# Which side chains suit a nanobody against a bacterial anti-sigma factor antagonist?

The target, an anti-sigma factor antagonist: MNTPIDIKKKSVGSVEIFEFHGELDETNADKTFTAVYNTIGDFTGKKIIFNLSGLKYLNSKSIGYIADIFSNIEDGNGTMYITNMTEEVKDTLELVGITSIISIADTEEEALTAIGA

The starting nanobody, 126 residues long: EVQLVESGGGLVQPGGSLRLSCAASGFTFGFFDVIHWVRRAPGKGEELVARINPMPGVTYYADSVKGRFTISADISKNTAYLQMNSLRVEDTAVYYCARSPLGFGGFSDNLANAHWGQGTLVTVSS

Here is the predicted structure of the unmutated complex.
């Protein structure tokens, strides 16, 4: 039985925004991130926001996927933001060091302003 | 102290198989670790063969080895592997395992700051 996860994708100008809703665990992480990689396609010059307002939990594998996506975006001279973290997700990502390497904003609107969209 | 120890090299006939191991110590595979297999053939420069981000299991391969080589990692054993099938004479090289931080500046910049193993020789010959 797969834990529910839903990704809503939208664009604001050239910025692609992925909204995560639910929980990421071993039952859904591979499929979910495969869809994200396919949607991004070529990482060159990409401007990406991961809006985590609906994300209640994520596992180590999902954190690894996020780190890998960030590395590909940086290699392509793009920009990535994480926004709207819940307190538990924020504590988790701070503990593992993600928040010290990936740009963070409290809201999607703040990230859009920082990117210049 | 970060250390990587390769093993599993040897002499094999064309069409044969070998499995290389890269045992890591001084760190545990985490969110920011990328493990690479790099080979150096006589008279040739370094060629990236494969890499893995062990935590999610994401892999990348050189075109020259796609479909024949498989990189994997066992986090519980802190070890990465390179399964080499359908070996060819041109696969003859010293194979190095390297650990780099997942980070800024892209793939080649990360290798410049990598920790390297001692290498293991693979010879493919009749």
């Amino acid at each position: 039985m797969n834990t529910p996860i839903d990704i809503k994708k939208k664009s604001v100008g050239s910025v692609e925004i992925f909204e995560f809703h639910g929980e990421l665990d071993e039952t859904n992480a591979d499929k979910t991130f495969t869809a994200v990689y396919n949607t991004i396609g070529d990482f060159t010059g990409k401007k990406i926001i991961f809006n985590l307002s609906g994300l209640k939990y994520l596992n180590s594998k999902s954190i690894g996927y996020i780190a890998d996506i960030f590395s590909n975006i940086e290699d392509g001279n793009g920009t990535m933001y994480i926004t709207n973290m819940t307190e538990e997700v924020k504590d988790t990502l701070e503990l593992v060091g993600i928040t010290s390497i990936i740009s963070i904003a409290d809201t999607e609107e703040e990230a859009l302003t920082a990117i210049g969209a | 102290e970060v250390q990587l120890v390769e093993s599993g090299g040897g002499l094999v006939q064309p069409g044969g198989s070998l499995r290389l191991s890269c045992a890591a110590s001084g760190f545990t595979f985490g969110f920011f670790d990328v493990i690479h297999w790099v080979r150096r053939a006589p008279g040739k420069g370094e060629e990236l063969v494969a890499r893995i981000n062990p935590m999610p299991g994401v892999t990348y391969y050189a075109d020259s080895v796609k479909g024949r080589f498989t990189i994997s990692a066992d986090i519980s054993k802190n070890t990465a592997y390179l399964q080499m099938n359908s070996l060819r004479v041109e696969d003859t090289a010293v194979y190095y395992c390297a650990r780099s931080p997942l980070g800024f500046g892209g793939f080649s910049d990360n290798l410049a700051n990598a920790h390297w193993g001692q290498g293991t020789l693979v010879t493919v010959s009749s």

The site is largely helical. The target offers nonpolar surface at Ile63, Ala67, Phe70, Val96, Ile98 and Ile101, a glycine (Gly64) next to Tyr65, and a polar stretch comprising Asp68, Ser71, Asn72, Glu74 and Asp75.

All structures and binding effects here are computed, not measured. Numbering runs sequentially along each chain rather than following an antibody scheme. Every swap is in the binder, and each candidate is built on and compared with the current lead, meaning the best design so far.

## Pro56 to Ser

Pro56, in CDR2, rests against target Gly64 and Tyr65. The prediction for serine here is strongly unfavorable, and no reliable bound arrangement emerges. Glycine leaves a helix's backbone exposed, so proline's ring may fit snugly there while also stiffening its own loop. Serine would do neither well.

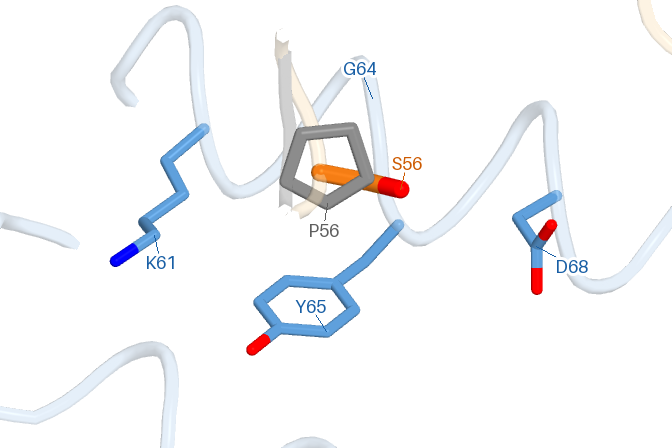
Pro56 to Ser on the earlier pose, near target Lys61, Gly64, Tyr65 and Asp68, with the old side chain gray, the new orange and the target's residues blue. Throughout, dashed lines are the polar contacts of just the one model drawn; the text follows the consensus of the predictions, so the two can differ.

## Leu102 to Asp and Gly106 to Ser

In CDR3, Leu102 lies against target Ala67 and Ser71, while Gly106 grazes target Asp75. Predicted binding with this pair worsens, and the binder cannot be placed with confidence. Putting a carboxylate against alanine, on an already acidic helix, is a plausible cost, though the serine could also contribute.

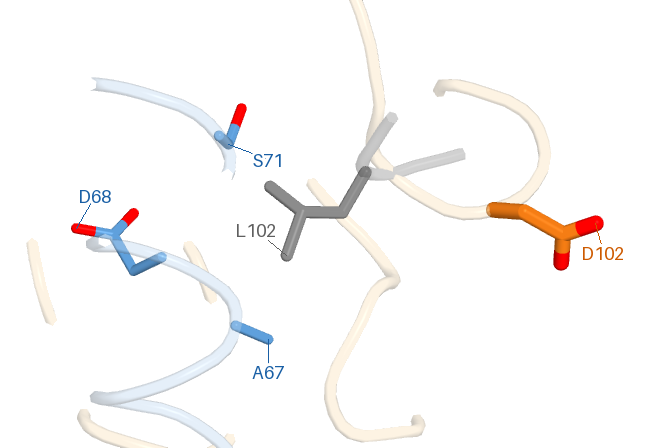
Leu102 to Asp on the earlier pose, with target Ala67, Asp68 and Ser71.

## Leu102 to Ile and Phe107 to Tyr

Leu102 contacts target Ala67 and Ser71, and Phe107, also in CDR3, makes a backbone hydrogen bond to target Asp75. The computed verdict is improved binding, so this candidate becomes the current lead.

Ile102 keeps the Ala67 contact. Tyr107 retains the backbone bond, settles against target Asp68 and Ser71, and hydrogen-bonds to Asp68. Binder Ser108 adds a backbone bond to Asp75. Tyrosine's hydroxyl, a good donor for a carboxylate, probably helps, but neither swap is tested alone.

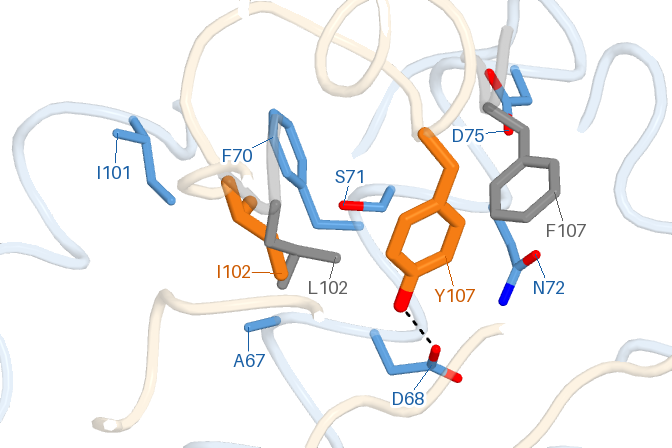
Phe107 to Tyr and Leu102 to Ile, with target residues including Ala67, Asp68, Ser71 and Asp75.

## Asn53 to Gly

Asn53 in CDR2 only brushes target Gly64 and Asp68. Once glycine is in the sequence, affinity is expected to be far lower, with no convincing model of the complex. Such light contacts don't explain the loss. Perhaps asparagine supports the loop carrying Pro56 and glycine loosens it.

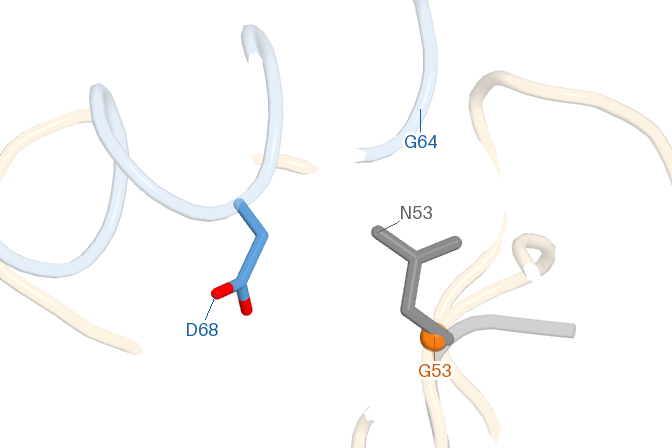
Asn53 to Gly on the earlier pose, beside target Gly64 and Asp68.

## Gly106 to Arg and Tyr107 to Gln

Gly106 skims target Ser71, Glu74 and Asp75, while Tyr107 engages target Asp68, Ser71 and Asp75. Relative to the current lead, these swaps make the modelled interaction weaker.

Arg106 hardly reaches Asp75 despite its complementary charge, Gln107 finds no lasting partner, and binder Ser108 loses its backbone bond. Binder Asn53 and Tyr60 gain contacts, apparently too little to offset the looser CDR3.

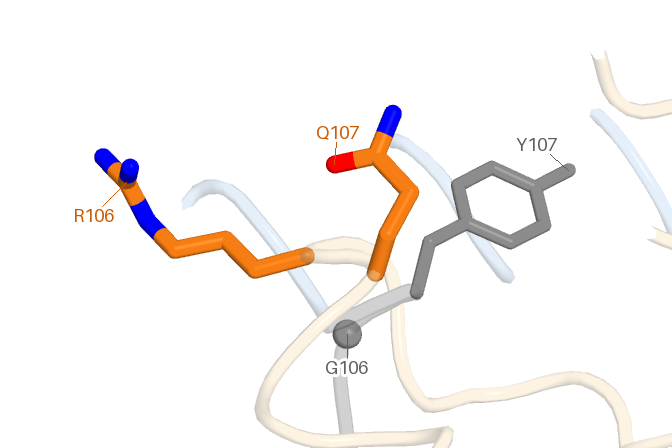
Tyr107 to Gln and Gly106 to Arg, with the old binder laid onto the new pose and no target residue near enough to draw.

## Phe32 to Ser and Tyr107 to Lys

Phe32 in CDR1 covers target Val96, Gly97, Ile98 and Ile101, and Tyr107 bonds to target Asp68 and Asp75. This combination is predicted to be highly unfavorable, leaving the binder's position uncertain. Removing aromatic rings from two parts of the interface probably costs more than lysine's charge can recover, although the two effects can't be separated.

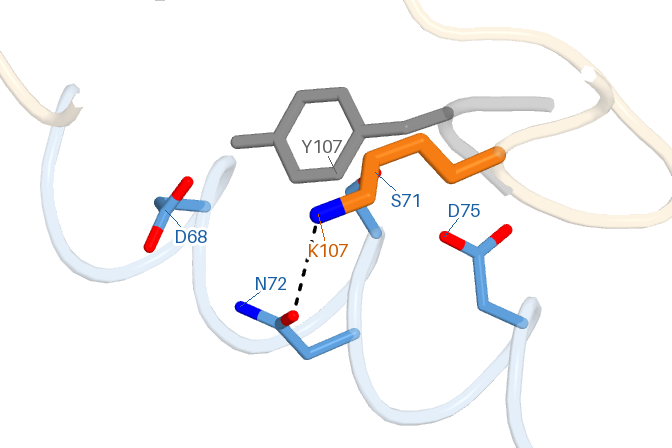
Tyr107 to Lys, with target Asp68, Ser71, Asn72 and Asp75.

## Pro56 to Asn

In the current lead, Pro56 nestles against target Lys61, Gly64 and Tyr65. Modelled binding with asparagine worsens sharply, and there is no dependable complex to inspect. Together with the serine result, this suggests that a small polar residue cannot replace proline's shape and rigidity.

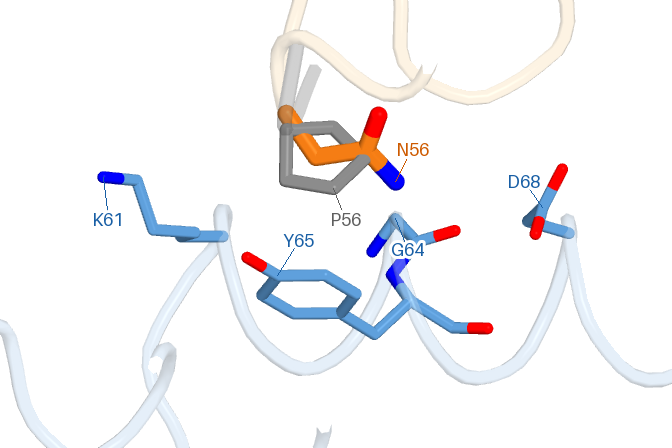
Pro56 to Asn on the earlier pose, with target Lys61, Gly64, Tyr65 and Asp68.

## Ile102 to Val and Tyr107 to Asn

Ile102 touches target Ala67, and Tyr107 spans target Asp68, Ser71 and Asp75. The predicted verdict on shortening both is worsened binding.

Val102 now meets target Phe70 and Ser71, but Asn107 holds no stable contact. Binder Phe31, Asn53 and Tyr60 gain interactions, while Met55 and Ser108 lose theirs. The resemblance to the glutamine candidate points toward the missing tyrosine, without clearing valine.

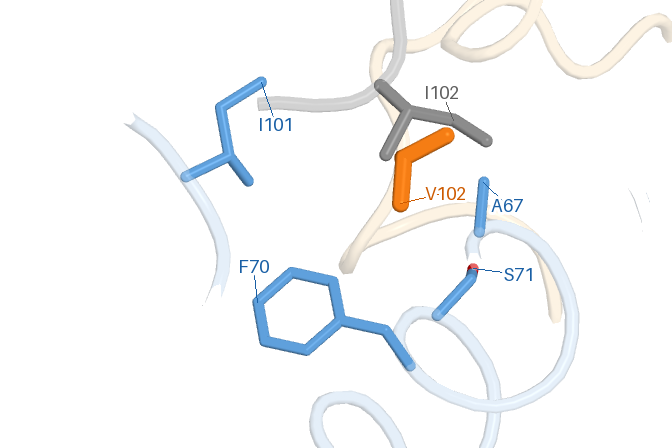
Ile102 to Val, with target Ala67, Phe70, Ser71 and Ile101.

## Phe31 to Val and Phe32 to Leu

In the current lead's CDR1, Phe31 leans on target Ser60, and Phe32 on target Val96, Gly97, Ile98 and Ile101. With both swaps in place, affinity is predicted to be much higher, and both are carried forward.

Val31 reaches target Ser60, Ile63 and Val96, while Leu32 keeps only Val96 and Gly97. Smaller aliphatic side chains may seat more comfortably on this nonpolar patch than adjacent phenyl rings do. The contacts alone don't account for so large a gain, or show which swap supplies it.

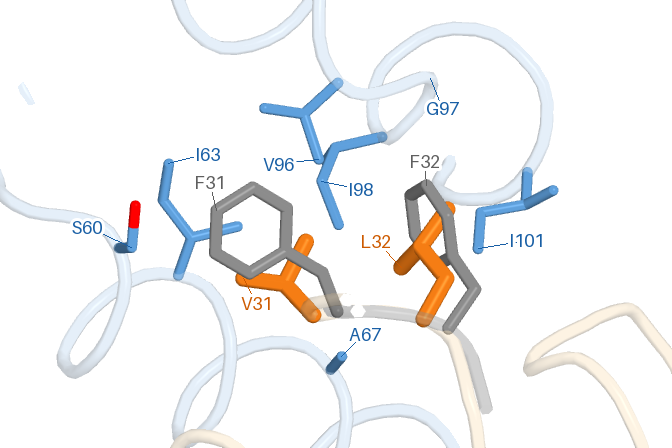
Phe31 to Val and Phe32 to Leu, with target residues including Ser60, Ile63, Val96 and Gly97.

## Pro56 to Tyr and Phe104 to Ile

Pro56 sits on target Gly64 and Tyr65, and Phe104 in CDR3 on target Ile101. Compared with the current lead, the computed interaction is far weaker.

Tyr56 lies over target Ser60, Ile63 and Gly64, and Ile104 makes only glancing contacts. Binder Val31 loses target Ser60 and binder Leu32 loses target Val96, so the tyrosine may be crowding CDR1, though either swap could be costly. New contacts, including a salt bridge from binder Arg51 to target Asp68, don't compensate.

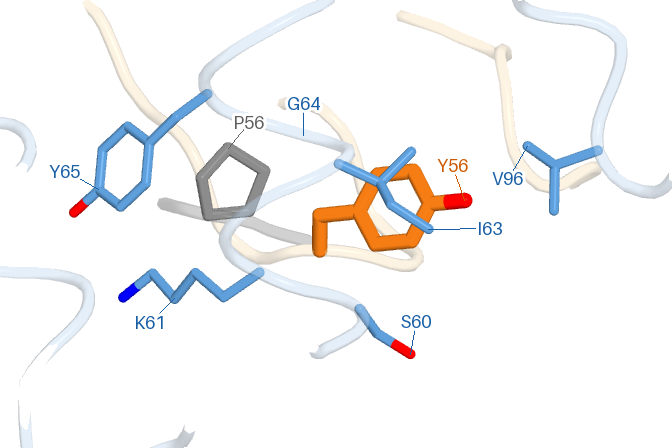
Pro56 to Tyr, with target Ser60, Lys61, Ile63, Gly64, Tyr65 and Val96.

## Tyr107 to His

Tyr107 hydrogen-bonds to target Asp68, rests on Ser71 and makes a backbone bond to Asp75. Histidine has essentially no predicted effect, so the current lead keeps tyrosine.

His107 preserves the Ser71 contact and the backbone bond, and adds a hydrogen bond to Asp75. Binder Tyr60 picks up target Asp68 and Asn72, while binder Leu32 and Ser108 give up contacts. A ring able to donate a hydrogen bond seems to suit this position.

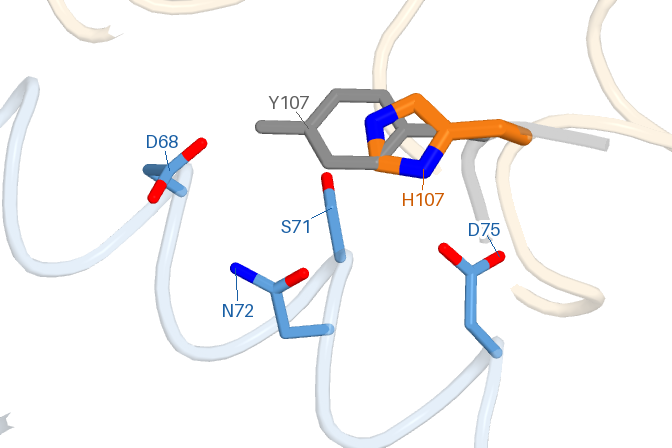
Tyr107 to His, with target Asp68, Ser71, Asn72 and Asp75.

## Met55 to Ile

Met55 in CDR2 presses against target Ser60. Predicted binding with isoleucine improves, and the swap joins the current lead.

Ile55 itself only grazes target Ser60, Lys61 and Gly64, but binder Pro56 regains contact with Lys61. The benefit may be indirect, with a stiffer, beta-branched neighbor helping to position the proline.

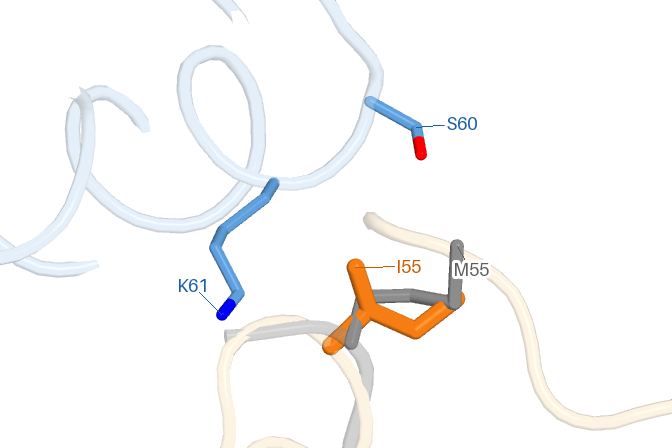
Met55 to Ile, beside target Ser60 and Lys61.

## Ser108 to His

Ser108 in CDR3 now has only a faint contact with target Asp75. The computed verdict for histidine is steady binding, and serine stays. His108 makes a backbone hydrogen bond to Asp75, while binder Leu32 loses target Val96. These changes may cancel, and a backbone bond needn't depend on a particular side chain.

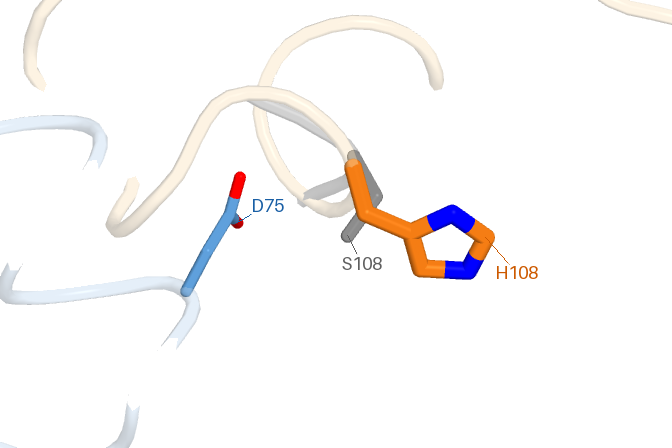
Ser108 to His, next to target Asp75.

## Pro56 to Leu and Ser108 to Ile

Pro56 fits against target Lys61, Gly64 and Tyr65, while Ser108 just reaches target Asp75. Once both swaps are made, expected affinity is far lower, and no trustworthy binding mode appears. Given the other swaps at 56, losing proline is the likelier cause, even with a nonpolar replacement, but Ile108 is untested alone.

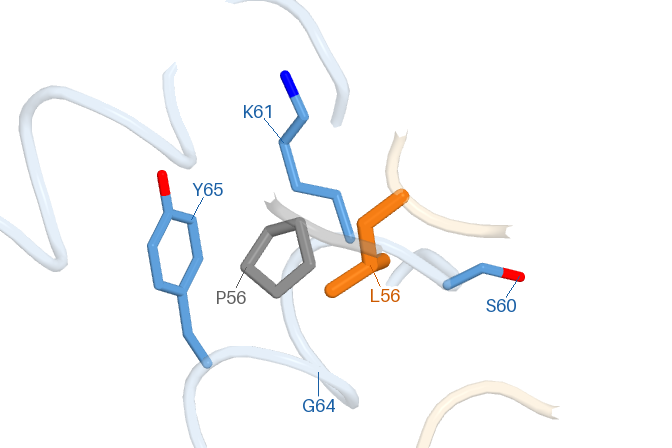
Pro56 to Leu, with target Ser60, Lys61, Gly64 and Tyr65.

## Ile55 to Leu and Gly106 to Ser

Both residues touch the target lightly, Ile55 at Ser60, Lys61 and Gly64, and Gly106 at Ser71, Glu74 and Asp75. Relative to the current lead, the pair makes the predicted interaction much weaker.

The contacts don't explain this: Leu55 packs against target Ser60 and Lys61, Ser106 against target Glu74 and Asp75, and binder Gly105 gains a backbone bond to target Ser71. Strain in either loop is one possibility.

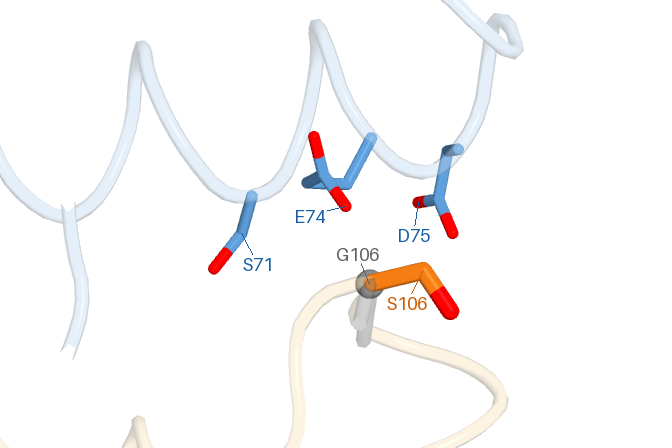
Gly106 to Ser, with target Ser71, Glu74 and Asp75.

## Arg51 to Leu and Gly106 to Ala

Arg51 in CDR2 brushes target Asn72, and Gly106 skims target Ser71, Glu74 and Asp75. The modelled effect is strongly unfavorable.

Neither new residue keeps a consistent contact, and the binder shifts, losing the packing of its Leu32 on target Val96 and its Tyr107 on target Asp68. CDR3 may need glycine's backbone freedom, though losing the arginine could matter as much.

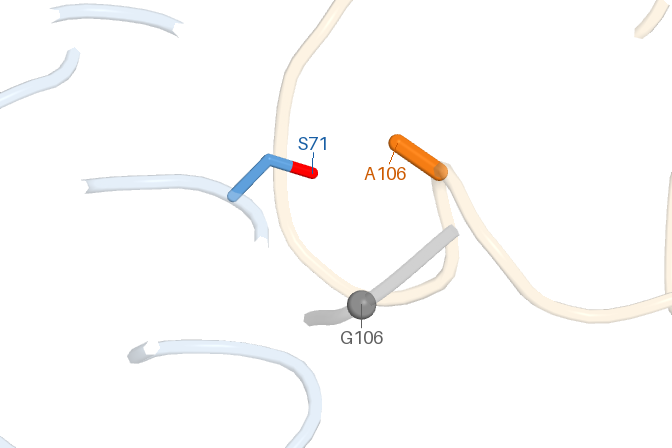
Gly106 to Ala near target Ser71, with the old binder laid onto the new pose.

## The resulting design and what the predictions favor

The best design overall: EVQLVESGGGLVQPGGSLRLSCAASGFTFGVLDVIHWVRRAPGKGEELVARINPIPGVTYYADSVKGRFTISADISKNTAYLQMNSLRVEDTAVYYCARSPIGFGGYSDNLANAHWGQGTLVTVSS

It carries Phe31 to Val, Phe32 to Leu, Met55 to Ile, Leu102 to Ile and Phe107 to Tyr. It is predicted to bind far better than the start, with a confidently modelled interface.

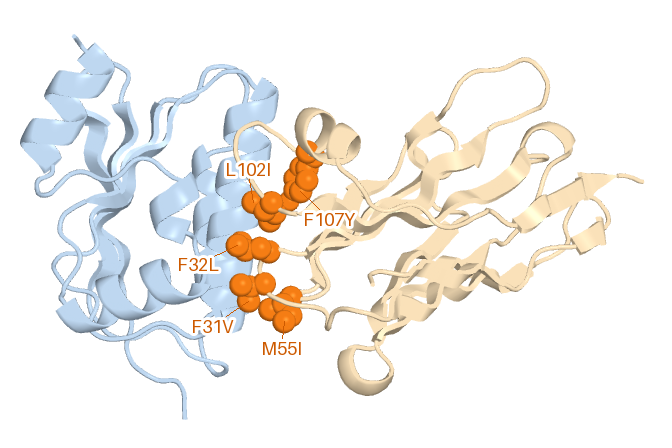
The whole final complex, target pale blue and binder pale orange, with side chains that differ from the start as orange spheres.

On the nonpolar surface, the predictions favor modest aliphatic residues in CDR1: Val31 on target Ser60 and Ile63, and Leu32 on target Val96. In CDR3, they favor hydrophobic Ile102 on target Ala67 and Phe104 on target Ile101. The clearest preference is for Pro56 over target Lys61, Gly64 and Tyr65, accompanied by binder Asn53 and Ile55, with binder Val58 covering target Tyr65 and Asp68. Facing target Asp68, Ser71 and Asp75, position 107 does best with a polar ring, either tyrosine or histidine.

The predictions argue against replacing binder Pro56 or turning Asn53 into glycine. More tentatively, because these swaps come in pairs, they disfavor serine at 32, leucine at 51 or 55, aspartate at 102, isoleucine at 104, added side chains at 106, and nonaromatic polar residues at 107.